# Sequence changes in a nanobody designed against a DUF465 domain-containing protein

The target is a DUF465 domain-containing protein.

Target sequence: MTIEARVRELDQRHQSLKSIIAREERSPSVDSLYLKELKRKKLKLKEEIERIKTVQRQELETIQ

Starting nanobody (the binder), numbered sequentially along the chain: QVQLQESGGGLVQPGGSLRLSCAASGFTLSGYDMSWVRQAPGEGREWVSDIESRPRLIFYADSVKGRFTIARDNVKNTLYLLMDSLKSDDTAVYYCARRGPDQWLKAFSYDHWGQGTQVTVSS

This is the structural model for those sequences.
């Protein structure tokens, strides 16, 4: 699996969670623990995407 | 004793269809994130599709979007992959795999795998 494909896969999940979180935050019956879980998962996805991009950038720089 | 057993593979002509099954035992399928992963001869593993439990979400690799459908039968505790418009590039061993909590962060980081079922697309 290429780095670009992996980032695209994770970004799909991040965008889906972003939409669900926005919907749940507007719900009068929102489960606050569930919402916290979704936000944690979204944050971990964003962190992993940034980690992969940082590794890719460093590898390009070492090519000279 | 978590077990995953794939079936339904075989030889099919290009443009054909197959339905793969993954019978799960030792756990309730709907409580876990599940994936289909494939591996062609002499190549690395390729992620195909996910069905996630919480929230309930479905994802596909770009190479299979519009042709493959992942589904889950909670009564039979069985995961499916419906494959349409098959191409020679789809030839591979297909595995179903279970993710533990937060294991989706790392590619191919699954806690259980099936033994795989062979799909061959050839004229």
């Amino acid at each position: 699996m290429t780095i670009e494909a992996r980032v695209r896969e994770l970004d799909q999940r991040h965008q889906s969670l972003k939409s669900i979180i926005a919907r749940e935050e507007r719900s009068p019956s929102v489960d606050s623990l569930y919402l916290k879980e979704l936000k944690r998962k979204k944050l971990k996805l964003k962190e992993e995407i940034e980690r992969i991009k940082t590794v890719q950038r460093q590898e390009l720089e070492t090519i000279q | 004793q978590v077990q995953l057993q794939e079936s339904g593979g075989g030889l099919v002509q290009p443009g054909g269809s197959l339905r793969l099954s993954c019978a799960a035992s030792g756990f309730t399928l709907s409580g876990y994130d599940m994936s289909w992963v494939r591996q062609a001869p002499g190549e690395g593993r390729e992620w195909v599709s996910d069905i996630e439990s919480r929230p309930r979400l479905i994802f596909y690799a770009d190479s299979v979007k519009g042709r493959f459908t992942i589904a889950r039968d909670n009564v039979k505790n069985t995961l499916y992959l419906l494959m349409d418009s098959l191409k020679s590039d789809d030839t591979a061993v297909y595995y179903c795999a279970r993710r533990g909590p937060d294991q989706w962060l790392k590619a191919f980081s699954y806690d259980h795998w099936g033994q795989g079922t062979q799909v061959t697309v050839s004229s």

All structures and binding effects described here are computational predictions, and none has been measured experimentally.

## 1. K106R

K106R changes a binder CDR3 lysine that only grazes target R6. Placed in the starting design, the first incumbent, it leaves predicted binding about where it was and is not retained. The arginine is equally peripheral, consistent with a conservative exchange, although binder W104 loses its backbone hydrogen bond to target R6.

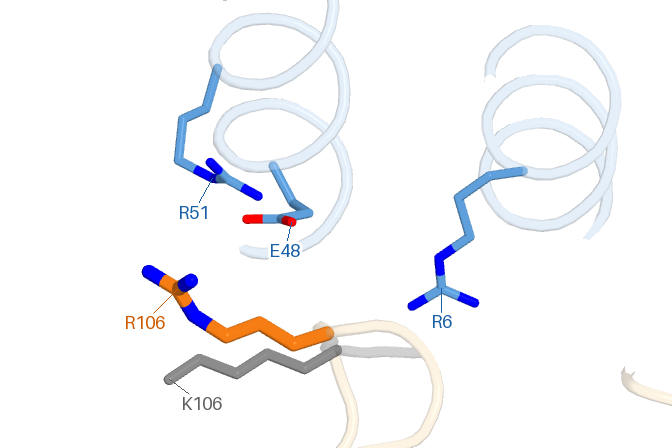
K106R, with the old side chain gray, the new one orange, and target R6, E48 and R51 blue. The close-ups each come from a single predicted structure, whose polar contacts are dashed; the description keeps to bonds found in a majority of the models.

## 2. R99Q and K106S

In CDR3, R99Q removes a positive charge near target R6, and K106S replaces the lysine grazing that residue. The substitutions reduce predicted affinity and are discarded. The variant cannot be placed reliably on the target, so the cause is unresolved.

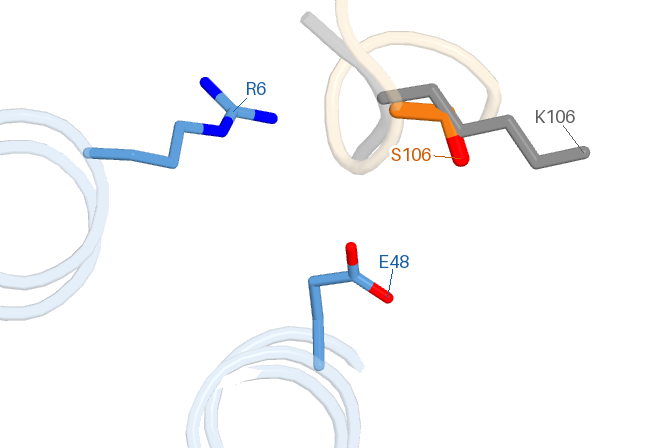
K106S with target R6 and E48.

## 3. R54S

R54S shortens a CDR2 residue that lies against target Y34 and forms a salt bridge with target E37. The variant yields a predicted affinity gain and becomes the incumbent. Serine only brushes target K41, but the binder repositions: its P55 leaves target L17, I20 and L38 for Y34, while its W47 and L57 gain target R13 and L38, respectively. The benefit may arise from this rearrangement more than from serine itself.

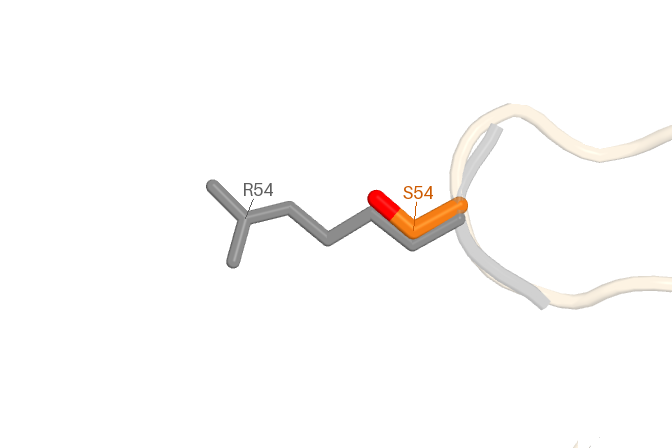
R54S, with the earlier binder superposed on the new pose.

## 4. F108K

F108K puts lysine in place of a CDR3 ring resting on target M1 and R6. The model estimates essentially unchanged binding, and F108 stays. Lysine finds no stable partner, and binder W104 and L105 also lose interactions. The contacts do not explain why this is tolerated.

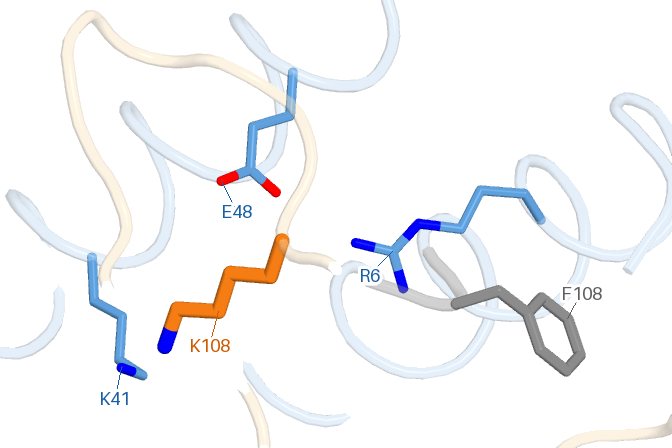
F108K with target R6, K41 and E48.

## 5. D50V and K106R

D50V replaces a CDR2 aspartate that pairs with target R13 but lies near the acidic target E9; K106R alters a CDR3 lysine now close to the basic target R51. With both changes, modelled binding appears enhanced, and the variant becomes the incumbent.

V50 packs against target R13, and R106 just reaches target E48. Binder E52 adds packing with target K41 and binder Y110 hydrogen bonds to target E9, while binder W104 releases target R13, K41 and L45. Relief of repulsion from E9 is plausible, as K106R was neutral in the earlier pose, but D50V is not tested alone.

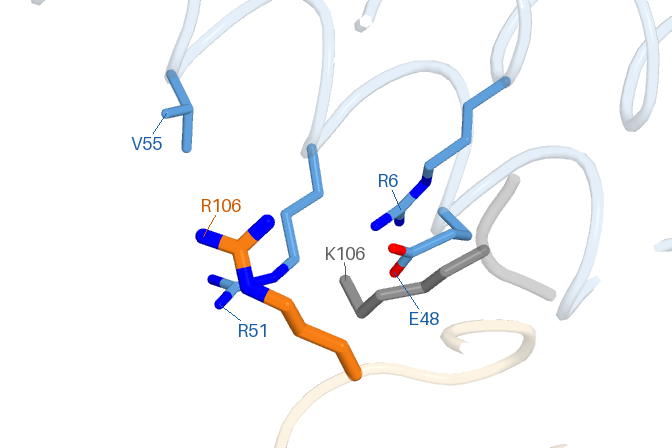
K106R with target R6, E48, R51 and V55.

## 6. L57W

L57W enlarges the CDR2 leucine that contacts target L38. In the incumbent, it shifts predicted binding very unfavorably and is rejected. No dependable bound arrangement emerges; the indole may be too bulky for this site.

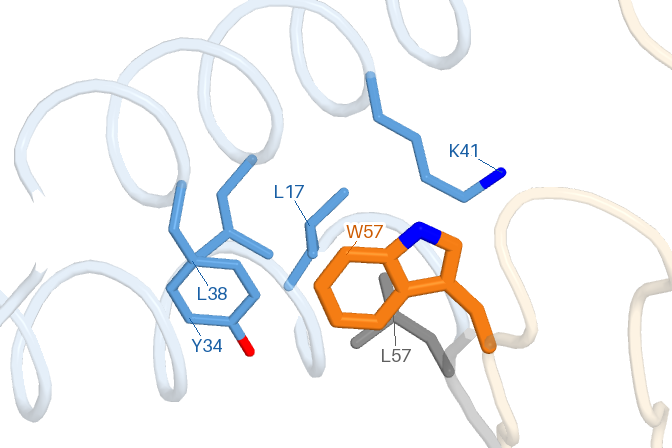
L57W with target L17, Y34, L38 and K41.

## 7. E52L

E52L replaces the CDR2 glutamate that forms salt bridges with target R13 and K41 and also packs against the latter. The substitution sharply reduces predicted affinity, so E52 is kept. The pose becomes uncertain, probably because leucine cannot compensate these positive charges.

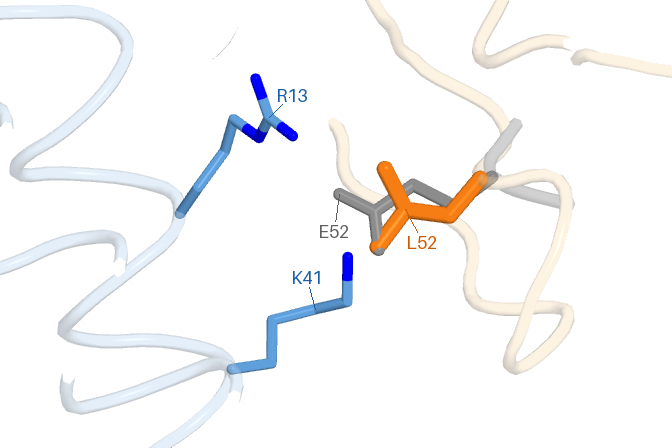
E52L with target R13 and K41.

## 8. P55I

P55I exchanges a CDR2 proline lying against target K41 for isoleucine. The result is approximate parity in predicted affinity, and the incumbent stands. I55 contacts target E37 as well as K41, suggesting room for another nonpolar side chain but little reward for the added packing.

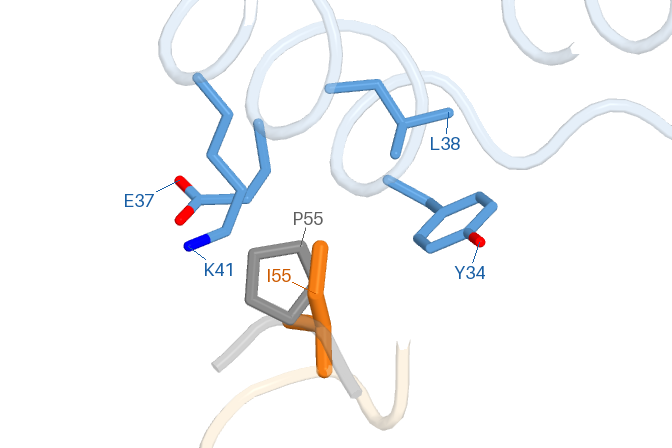
P55I with target Y34, E37, L38 and K41.

## 9. E52Q

E52Q converts the CDR2 carboxylate between target R13 and K41 to an amide. The model estimates greatly diminished binding, and the change is dropped. The complex is no longer well defined. Because glutamine preserves size and can still hydrogen bond, the missing negative charge is the likely cause.

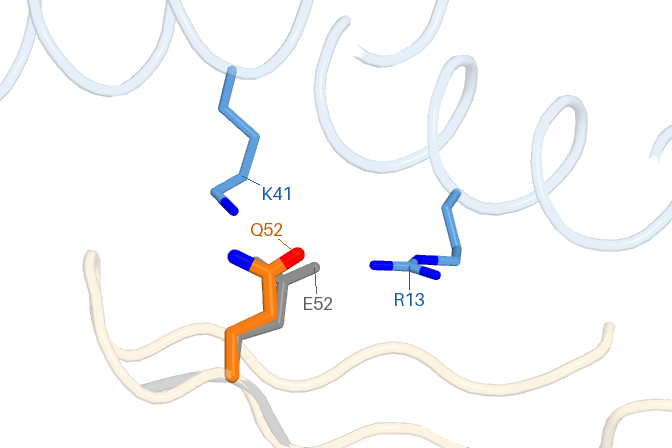
E52Q with target R13 and K41.

## 10. R106D and S109D

R106D and S109D introduce acids at CDR3 positions in marginal contact with target E48 and R6, respectively. In their presence, predicted binding appears largely unaffected, and neither is adopted. D109 packs against target R6 and forms a salt bridge with it, while D106 skims target R51. The cost of desolvating the charges may offset the new ion pair.

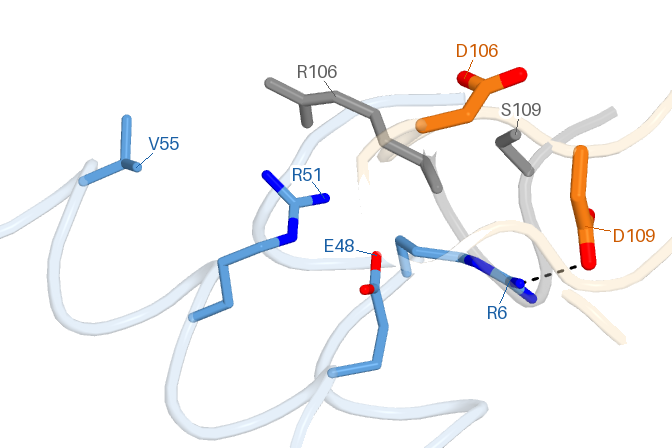
R106D and S109D with target R6, E48, R51 and V55.

## 11. S54F

S54F places an aromatic ring where the CDR2 serine lightly touches target K41. Introduced into the incumbent, it causes a large unfavorable shift in predicted binding and is set aside. No reliable pose is obtained. A rigid, hydrophobic ring may fit poorly beside this charged surface.

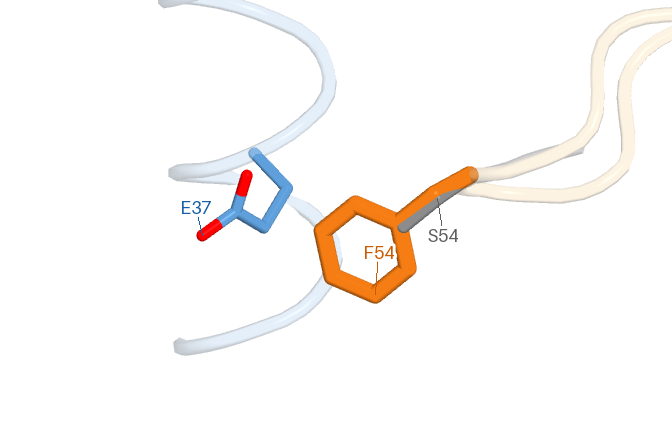
S54F with target E37.

## 12. E52G

E52G removes the CDR2 side chain bridging target R13 and K41. The substitution strongly reduces predicted affinity and is not kept. Glycine makes no persistent contact, and the binder moves: its W104 regains target R13 and K41, its A107 meets target R6, and its Y110 loses the hydrogen bond to target E9. The added contacts apparently cannot replace the salt bridges.

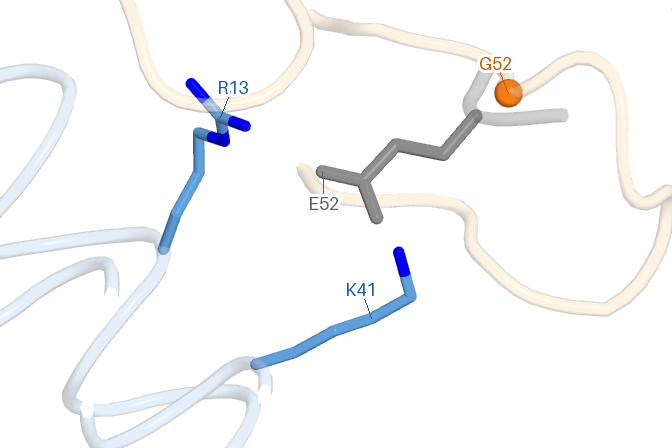
E52G with target R13 and K41.

## 13. Y110H

Y110H alters a CDR3 tyrosine that rests on target M1 and E9 and hydrogen bonds to the latter. The variant is near parity in predicted affinity, and Y110 remains. Histidine has no lasting contact, and binder W47 loses target Q12. A new backbone hydrogen bond between binder A107 and target R6 may compensate, or the tyrosine may contribute little.

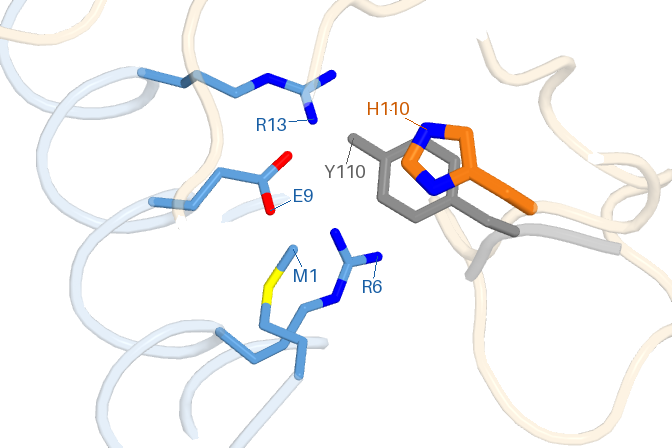
Y110H with target M1, R6, E9 and R13.

## 14. L57F

L57F substitutes phenylalanine for the CDR2 leucine on target L38. The model estimates diminished binding, so leucine is retained. F57 spreads across target E37, L38 and K41, but binder E52 and F59 lose packing with target K41 and S16, respectively. Taken with L57W, this suggests that aromatic bulk here disturbs the surrounding fit.

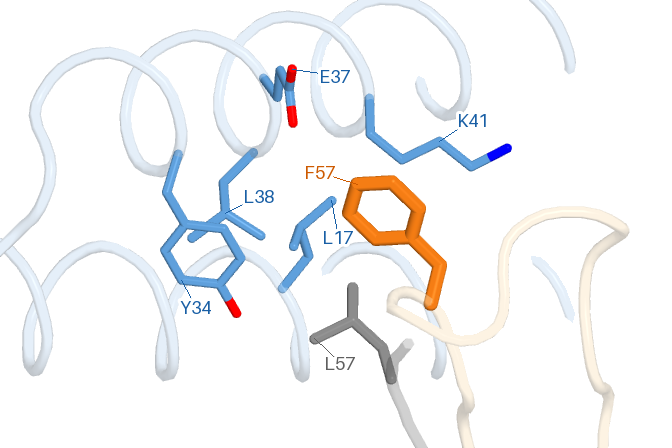
L57F with target L17, Y34, E37, L38 and K41.

## 15. V50I and E52T

In CDR2, V50I enlarges the valine against target R13, and E52T replaces the glutamate paired with target R13 and K41. With these changes, computed binding appears severely diminished, and the incumbent is unchanged. The binder has no convincing placement. Loss of the glutamate would fit the earlier results, although the effect of V50I cannot be separated.

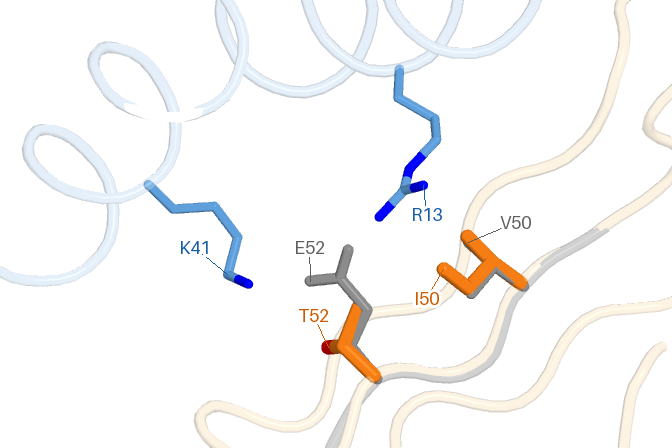
V50I and E52T with target R13 and K41.

## 16. L105Y

L105Y changes a CDR3 leucine that scarcely reaches target R51. Placed in the incumbent, it shifts predicted binding very favorably, and the variant becomes the new incumbent.

Y105 lies against target K44 and E48. Binder W104 recovers its backbone hydrogen bond to target R13 and its packing with target K41, and binder P55 gains target E37. In exchange, binder V50 and E52 lose packing with target R13 and K41, respectively, and binder Y110 loses its hydrogen bond to target E9. Tyrosine probably suits this helical surface because its ring can cover the aliphatic parts of charged side chains while its hydroxyl stays solvated. It may also help seat W104.

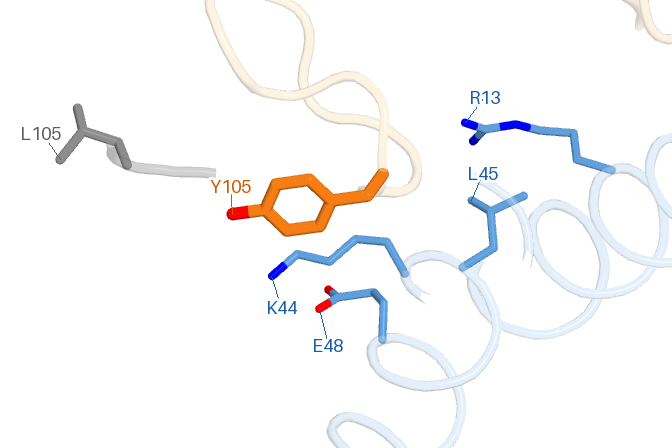
L105Y with target R13, K44, L45 and E48.

## 17. A107F and F108Y

A107F and F108Y enlarge adjacent CDR3 residues, the alanine contacting target R6, E9 and L10, and the phenylalanine target M1, A5 and R6. The substitutions greatly reduce predicted affinity and are rejected. The pose changes, taking F107 to target I52 and V55, and Y108 to target L10 and E48. Binder V50 and Y110 recover earlier interactions, but W104 and P55 lose those gained with L105Y. The added volume may displace the loop, though neither change is isolated.

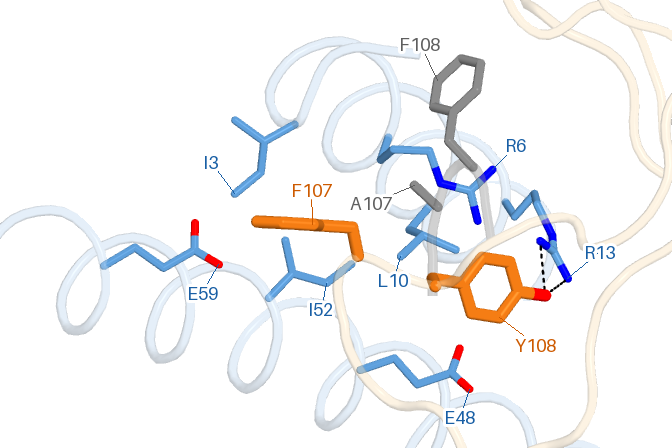
A107F and F108Y with target I3, R6, L10, R13, E48, I52 and E59.

## 18. S54R

S54R restores the original CDR2 arginine where serine now has no consistent target contact. Predicted affinity is at approximate parity, and S54 stays. Arginine only grazes target K41 and does not recover target Y34 or E37. The earlier advantage of serine therefore seems to depend on the pose and surrounding sequence.

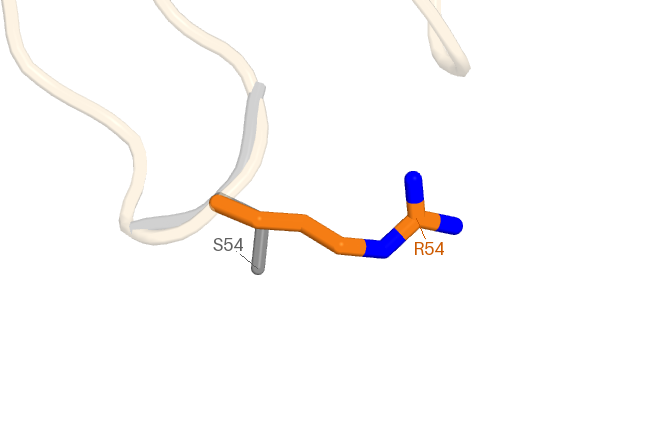
S54R, with no target residue near enough to be drawn.

## 19. E52L

E52L is now made in the Y105-containing incumbent, whose CDR2 glutamate still pairs with target R13 and K41. The model estimates much weaker binding, and the change is discarded. The pose is again unreliable, suggesting that improved CDR3 packing does not remove the need for this charge.

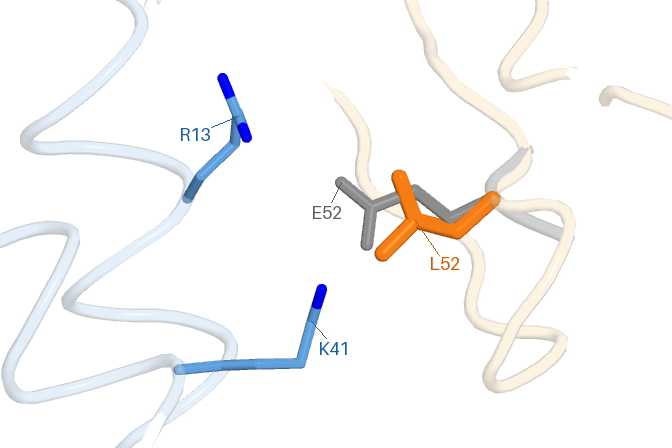
E52L in the Y105 background, with target R13 and K41.

## Final design and target preferences

The best design carries D50V, R54S, L105Y and K106R. It is predicted to bind far better than the starting nanobody, and its interface is modelled with confidence.

Final sequence: QVQLQESGGGLVQPGGSLRLSCAASGFTLSGYDMSWVRQAPGEGREWVSVIESSPRLIFYADSVKGRFTIARDNVKNTLYLLMDSLKSDDTAVYYCARRGPDQWYRAFSYDHWGQGTQVTVSS

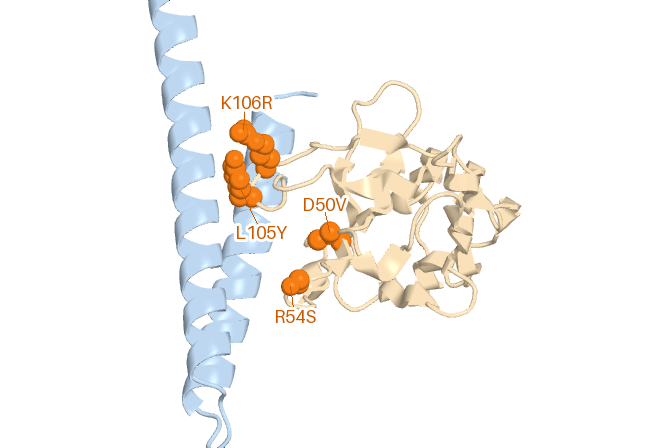
The final complex, with the target pale blue, the binder pale orange, and side chains that differ from the start as orange spheres.

The predictions most consistently favor glutamate at binder position 52, between target R13 and K41. Every variant lacking it fares far worse, even with the similarly shaped glutamine. Negative charge is not favored throughout CDR2, however: at position 50, near target E9, valine is preferred to aspartate when accompanied by R106, which ultimately forms a salt bridge with target E48.

Around this charged center, the predictions favor packing along the target helices. The largest gain comes from tyrosine at binder position 105, against target K44 and E48, beside binder W104 on target K41, K44 and L45. The backbones of binder W104 and R106 hydrogen bond to target R13, which binder W47 and F59 also contact. Leucine at binder position 57 fits against target L38 and K41, while the binder's small A107 and aromatic F108 cover the target's N-terminal segment.

The changes to avoid are loss of charge at binder position 52, phenylalanine at 54, aromatic residues at 57, and joint enlargement of 107 and 108. P55I, F108K, Y110H and the R106D/S109D pair are tolerated without benefit. Extra contacts alone do not ensure better predicted binding; the models favor packing that preserves the E52 salt bridges and the fit of neighboring residues.